Side-chain changes in a minibinder against a peptidyl-prolyl cis-trans isomerase

The target is a peptidyl-prolyl cis-trans isomerase.

Target sequence: MRKEKTLALLVALFSLCLFSCSEDNGGNDEFENWQERNETYFNNLYNKAKNSGDAKWKTFKSWSLQEAAATAVDDHIVVEVLTEGSGTDNPLFTDSVKVHYRGNLMPTASYPNGLQFDSSWLGEYNLSTMLPVKAKTGGFINGFTTALMQMHTGDRWRIYIPAALAYAGEKNKGLIPPYSTLVFDVTLVSFWN

Starting binder sequence: SEELMKIYMAIIREIAKETGLSFKEILDELPEYAFELKRQFREELAEAEASGGDEEIAKVIKKYLRKFQGVDNLYSGAQKLLAEEEAAQ

Predicted structure:
């Protein structure tokens, strides 16, 4: 308890000093035309995945749409398989899952890898140190749940979720502007009913 | 990015010196600090949203983006120092 408060104080003090050295390119156009840029970004990824000869690229229709209703690009998620797990079954909507996740916006000039808006781990991906998050499969945004229901235990996927399957035009979503494509690095650790 | 990482590693060394904590102990404590930062962000953001000022919201977002990136970089620095320490044994 006391060492935790001492650490927090020292980290705050050193962090304040360090951030004076950071390049702040606070150009007011970083997120200009954000909706159009995100739509273009996702459409390009969708077309890349559909035209790819590489099996690591996949597309999935939203879990909540019937086949005949899922005709638009943004009725789908795009997936890049990073690691194939050894599991053979999929979580059901009502199952509990343990996951690791890190969420980023699309790449921008100041954030070439996309602004990170959330993460279940700090620093480098390392399964030996990372603590998973427990939730219901259906307790996530539509596109995240869609991905989980297609994953096997041990899978690590990068998933691209169009705004329509995320927060759409909703405001006040923390670091996520309206109409954002969301990019998640997701590991399915386990699931159970 | 390599030069920035050296700065964060130097900060971890100073924290270890001042607190007497090992790099492993610092690494183990940083997640709790990060959790507290997320809690503070949600609280301050909610207050800014309630006041209705877009400028206040932007200020809170900018303030906490710097803090989140800082703690993530500190964690990476501690990981690197611990790895170097173990490799030297």
């Amino acid at each position: 308890m006391r060492k935790e408060k001492t650490l927090a104080l020292l980290v705050a003090l050193f962090s304040l000093c360090l951030f004076s050295c950071s390049e702040d390119n606070g150009g007011n156009d970083e997120f200009e035309n954000w909706q159009e840029r995100n739509e273009t970004y996702f459409n390009n990824l969708y077309n890349k995945a559909k035209n790819s000869g590489d099996a690591k690229w996949k597309t999935f229709k939203s879990w909540s749409l019937q086949e005949a209703a899922a005709t638009a690009v943004d009725d789908h998620i795009v997936v890049e398989v990073l690691t194939e797990g050894s599991g053979t079954d999929n979580p059901l909507f009502t199952d509990s899952v343990k996951v690791h996740y890190r969420g980023n916006l699309m790449p921008t000039a100041s954030y070439p890898n996309g602004l990170q808006f959330d993460s279940s781990w700090l620093g480098e991906y390392n399964l030996s140190t990372m603590l998973p998050v427990k939730a219901k499969t259906g307790g996530f945004i539509n596109g995240f749940t869609t991905a989980l229901m297609q994953m096997h235990t041990g899978d690590r996927w990068r998933i691209y979720i169009p705004a329509a399957l995320a927060y759409a035009g909703e405001k006040n979503k923390g670091l996520i502007p309206p109409y954002s494509t969301l990019v998640f690095d997701v590991t399915l650790v386990s699931f159970w009913n | 990015s390599e030069e920035l990482m050296k700065i964060y590693m130097a900060i971890i060394r100073e924290i270890a010196k001042e607190t007497g904590l090992s790099f492993k102990e610092i690494l183990d404590e940083l997640p709790e600090y990060a959790f507290e930062l997320k809690r503070q962000f949600r609280e301050e953001l909610a207050e800014a949203e309630a006041s209705g000022g877009d400028e206040e919201i932007a200020k809170v977002i900018k303030k906490y983006l710097r803090k989140f990136q800082g703690v993530d970089n500190l964690y990476s620095g501690a990981q690197k120092l611990l790895a170097e320490e173990e490799a030297a044994q």

All structures and outcomes described here are computed predictions, and none has been measured.

1. Computationally, the binder carrying P31R binds more favorably than its parent, the starting design. Proline 31, in helix 2, rests against target L122. Arginine keeps that contact and reaches far enough to hydrogen bond with the backbone of target T129. The binder shifts, bringing its Y75 and Q79 against target G123 and E124, while its F68 leaves target L175. The new bond plausibly contributes, as may the removal of a proline from a helix. P31R is carried forward.

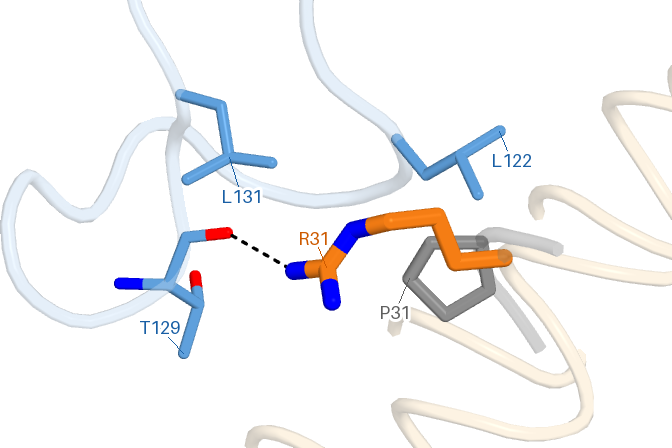
P31R beside target L122, T129 and L131, with the old side chain gray, the new one orange and the target residues blue. Here and below, any dashes link polar atoms that lie close in one sampled model; some don't hold up in repeat predictions, and the text doesn't count them.

2. In the G70Q variant, predicted recognition of the target is about the same as in the parent. Glycine 70, in helix 3, only grazes target L16, whereas glutamine settles against it. The binder also moves, and its R66 loses contact with target C21, so gain and loss may cancel. The change is not kept.

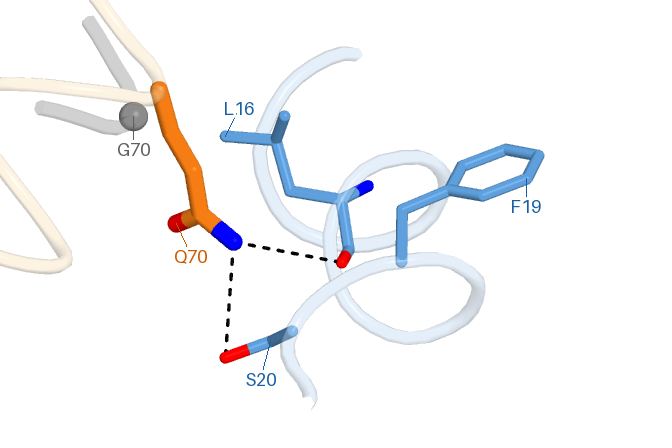
G70Q with target L16, F19 and S20.

3. What is modeled here is I61K/Y75H/G77A, and it appears to enhance binding. All three positions lie in helix 3. Lysine 61 lies against target L175 as isoleucine does, presumably through its aliphatic stem. Histidine 75 stays on target L122, gives up the tyrosine's contact with G123, and hydrogen bonds to the backbone of L122 instead of T129. Position 77 has no lasting target contact before or after. The step does not separate these contributions, and all three changes pass into the new parent.

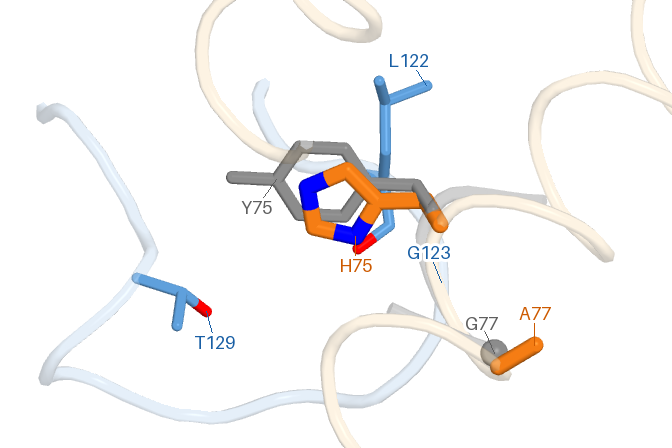
Y75H and G77A with target L122, G123 and T129.

4. The F41E/R66K/G70Q mutant is expected to bind far less avidly than the parent. In helix 2, F41 covers target L175, which glutamate fails to engage. In helix 3, position 66 loses its backbone hydrogen bond to target S20, and Q70 merely brushes target C17. Binder K38, L45 and E49 also lose their contacts with target S119, G174 and N172. Placing a charge beside an apolar leucine is a likely cause, although F41E is not tested alone. The parent stands.

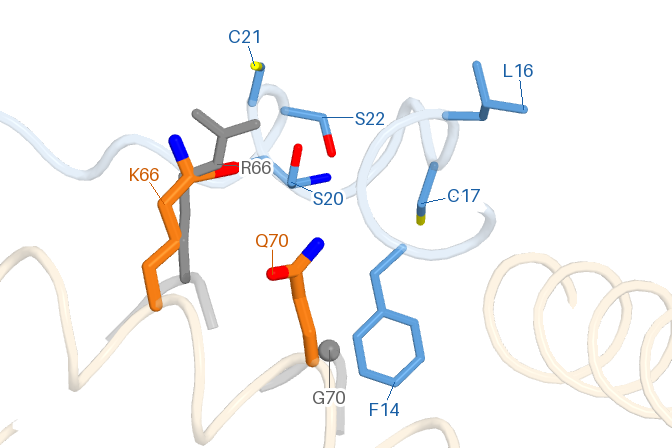
R66K and G70Q with target F14, L16, C17, S20, C21 and S22.

5. With R66A introduced, the computed affinity holds steady. The hydrogen bond from the backbone of binder residue 66 to target S20 disappears, and alanine makes no persistent contact in its place. Neither that bond nor the arginine side chain seems to contribute much. The parent keeps R66.

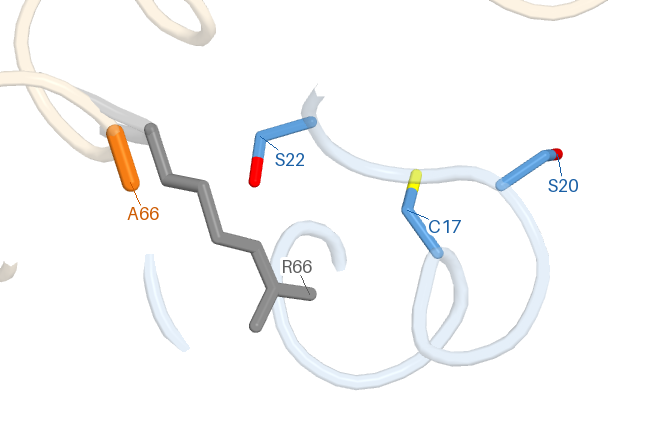
R66A with target C17, S20 and S22.

6. In silico, E18A/R66A/G70F should not appreciably alter affinity. A18, in helix 1, comes just within reach of target L9, and A66 trades the bond to target S20 for contact with C21. Phenylalanine 70 lies against target L13, F14 and C17, where glycine only skims S20, and binder V71 meets target L122. The added apolar contact brings no net benefit, for reasons the contacts do not reveal, and the changes are dropped.

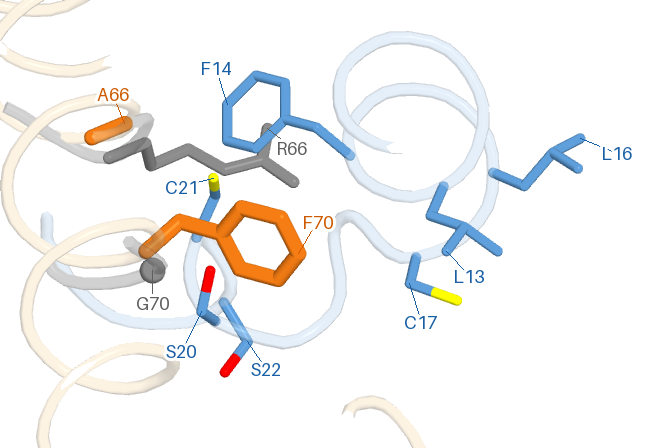
G70F and R66A with target L13, F14, C17, S20 and C21.

7. Computationally, the binder carrying L4V/G70M/Q79I binds less favorably than the parent. Neither V4, in helix 1, nor M70 holds on to the target. In helix 3, Q79 lies against target E124 and hydrogen bonds to its backbone and to target T129. The isoleucine side chain cannot form such bonds and scarcely reaches T129. The binder shifts, losing the salt bridge from its D72 to target R102 and the bond from its H75 to target L122. Loss of the amide is a plausible cause, though not an isolated one. The parent is retained.

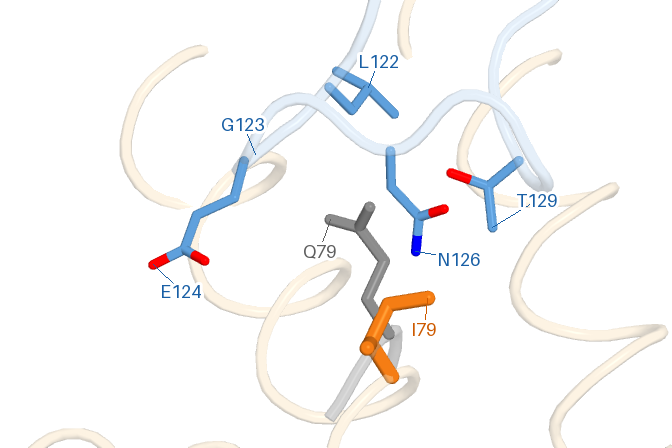
Q79I with target L122, G123, E124, N126 and T129.

8. In the H75Y variant, modeled recognition of the target is intact. The restored tyrosine contacts target L122 and G123 and bonds to the backbone of T129 rather than that of L122. Either ring evidently finds a backbone partner in this loop. The gain in step 3 therefore probably does not come from histidine alone, and may involve I61K, G77A or the combination. H75 stays in the parent.

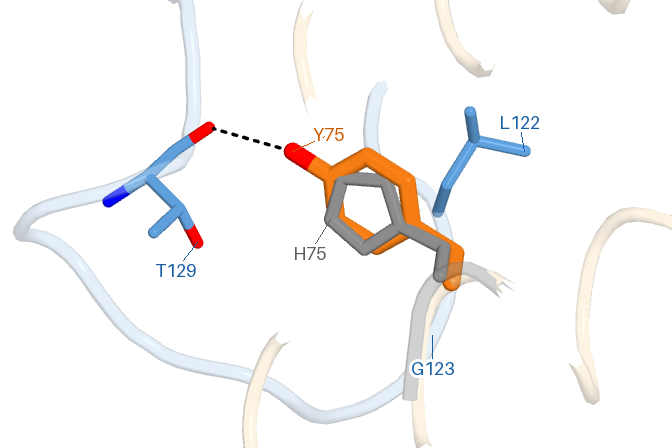
H75Y with target L122, G123 and T129.

9. The change modeled in this case is G70F, and it appears to leave binding unaffected. In place of glycine's glancing approach to target S20, the ring nestles among target V11, F14, S15, L18 and F19. The binder repositions, and its I11, I15 and L21 meet target F14, L7 and K3. These ring partners differ largely from those of step 6, suggesting that the target's greasy N-terminal segment offers no well-defined pocket. The parent keeps glycine.

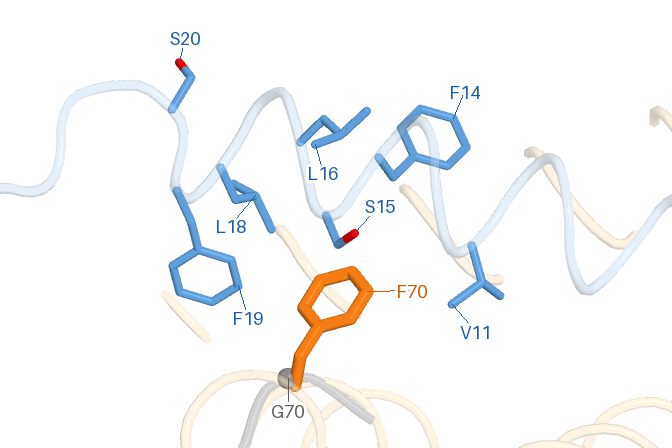
G70F with target V11, F14, S15, L18 and F19.

10. The Q79H mutant is predicted to bind less avidly than the parent. Histidine hydrogen bonds to target N126 and lies against N126 and T129, but it gives up glutamine's bonds to the E124 backbone and to T129. Polarity alone seems insufficient here, and the reach and geometry of the flexible amide probably matter. Q79 is retained.

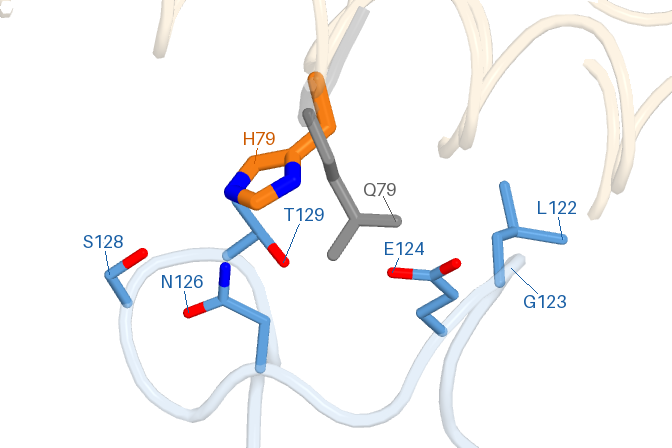
Q79H with target E124, N126, S128 and T129.

11. With E55K/G70F/S76A introduced, the predicted affinity stays level. All three changes fall in helix 3. Position 55 does not engage the target with either charge, and position 76 remains at the fringe of target G123 and E124. F70 takes up the same partners as in step 9, and the binder shifts so that its T19 meets target T6. More contact with the N-terminal segment again comes without a gain, and the parent is unchanged.

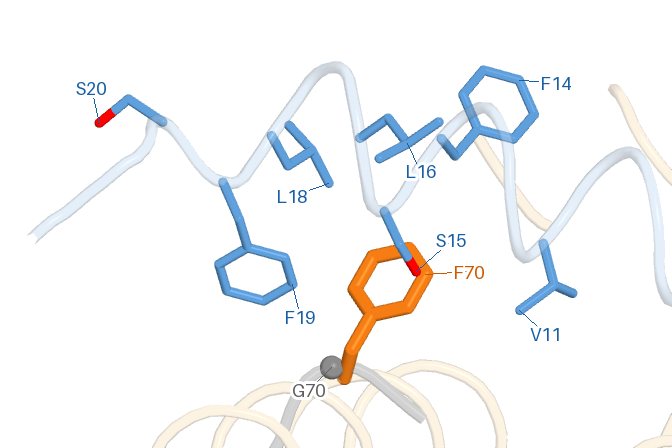
G70F with target V11, F14, S15, L16, L18, F19 and S20.

12. In silico, Q79E should lower affinity for the target. Glutamate has nearly the shape of glutamine and bonds to target N126 and T129, but it loses the E124 backbone, perhaps because a carboxylate cannot donate a hydrogen bond. Its charge may also be unwelcome near target E124. Binder D72 loses its salt bridge to target R102, and binder H75 its bond to target L122. A new salt bridge between binder R66 and target E23 does not compensate, and the change is discarded.

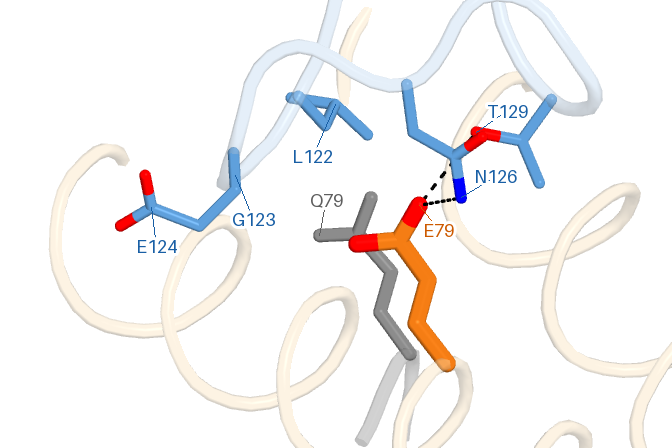
Q79E with target L122, G123, E124, N126 and T129.

13. What is modeled here is I7M/F41Y/Q69T, and it appears to impair binding severely. Position 7, in helix 1, is clear of the target either way, and position 69, in helix 3, loses only a faint contact with target S20 and S22. Tyrosine 41 just skirts target G174 and L175, whereas phenylalanine sits against L175. Binder L65 also leaves that leucine, although binder K61 gains a bond to the backbone of target G174. As in step 4, added polarity at position 41 may disrupt an apolar cluster, but the accompanying changes cannot be excluded. None is kept.

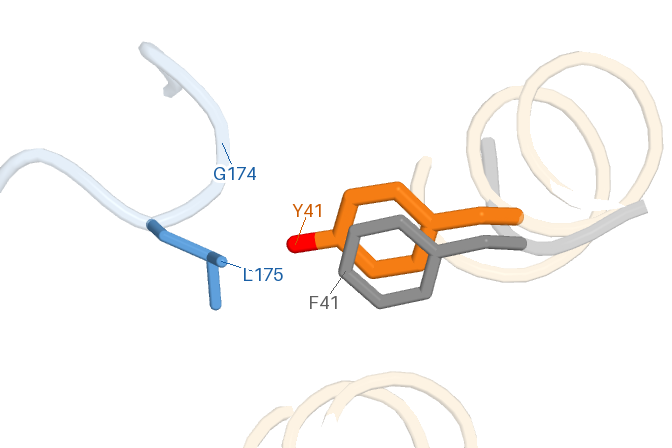
F41Y with target G174 and L175.

14. The E29Y/Q69Y/Q79I mutant is expected to bind much less avidly than the parent. In helix 2, Y29 lies along target L7, A8 and V11, where glutamate has no stable partner. Y69 moves from the edge of target S20 and S22 onto F19, and helix 1 of the shifted binder gains contacts with target T6, F14 and L18. I79 touches target T129 but lacks glutamine's hydrogen bonds. Their loss fits the other results at position 79, though the contacts do not explain why this decline is so large. The parent stands.

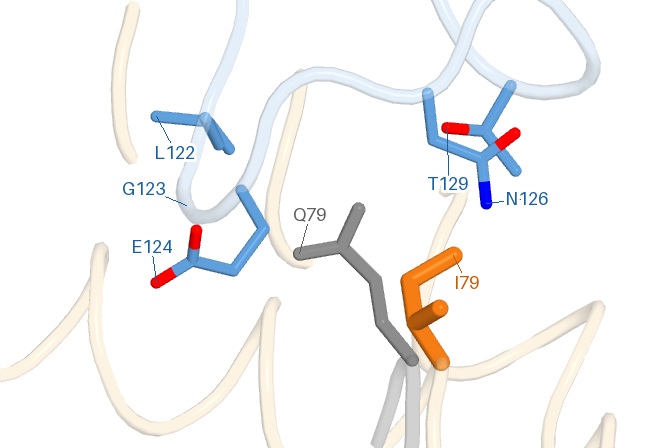
Q79I with target E124, N126 and T129 and neighboring loop residues.

15. With S76A introduced, the modeled affinity is essentially unchanged. The binder shifts, but alanine, like serine, makes only marginal contact from helix 3 with target G123 and E124. The hydroxyl appears dispensable, in agreement with step 11. The change is not adopted.

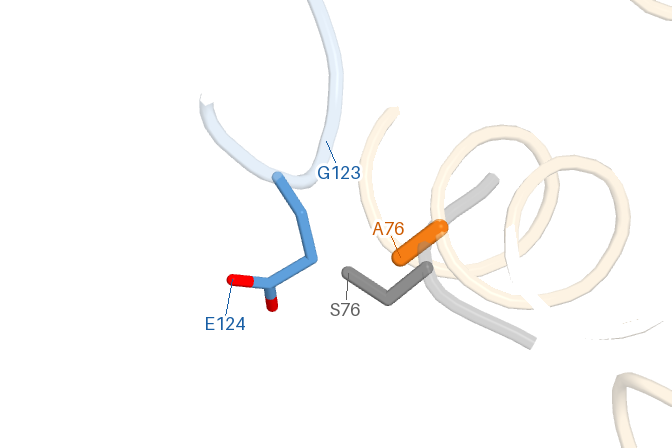
S76A with target G123 and E124.

The best design is the one formed in step 3, P31R/I61K/Y75H/G77A. It is predicted to bind far better than the starting design, and its interface is modeled with confidence.

Final binder sequence: SEELMKIYMAIIREIAKETGLSFKEILDELREYAFELKRQFREELAEAEASGGDEEIAKVKKKYLRKFQGVDNLHSAAQKLLAEEEAAQ

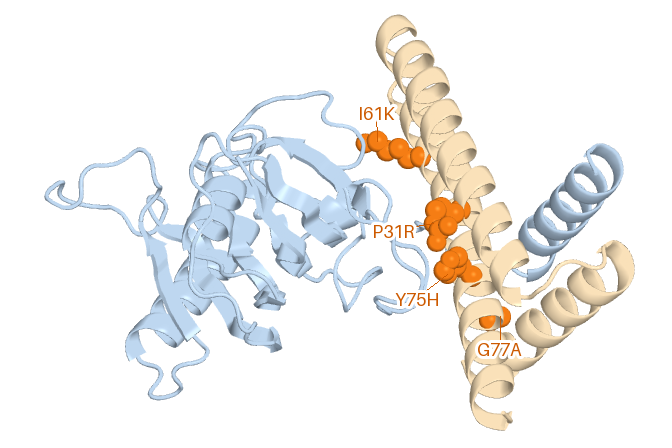
The whole final complex, with the target pale blue, the binder pale orange and the side chains that differ from the start as orange spheres.

The predictions favor a binder whose helices 2 and 3 hydrogen bond to the target's backbone between S119 and T129. Binder R31 reaches target T129, binder K38 reaches target S119, and binder D72 bonds to target G123 while pairing with target R102. Binder A34 and a hydrogen-bonding ring at position 75, either histidine or tyrosine, cover target L122. The clearest preference is for glutamine at binder position 79: histidine and glutamate each weaken predicted binding, as do both combinations containing isoleucine.

The predictions also favor an apolar patch around target L175, made from binder F41, L65 and K61, with binder L45 and E49 alongside on target G174 and N172. Phenylalanine is the safer choice at position 41, since both variants with a more polar residue there fare far worse, albeit alongside other changes.

Binder positions 66, 70 and 76 tolerate substitution, and added hydrophobic contact with the target's N-terminal segment brings no predicted gain. The changes to avoid are those that give up the hydrogen bonds to target E124 and T129 or loosen the packing around target L175, even when they add contacts elsewhere.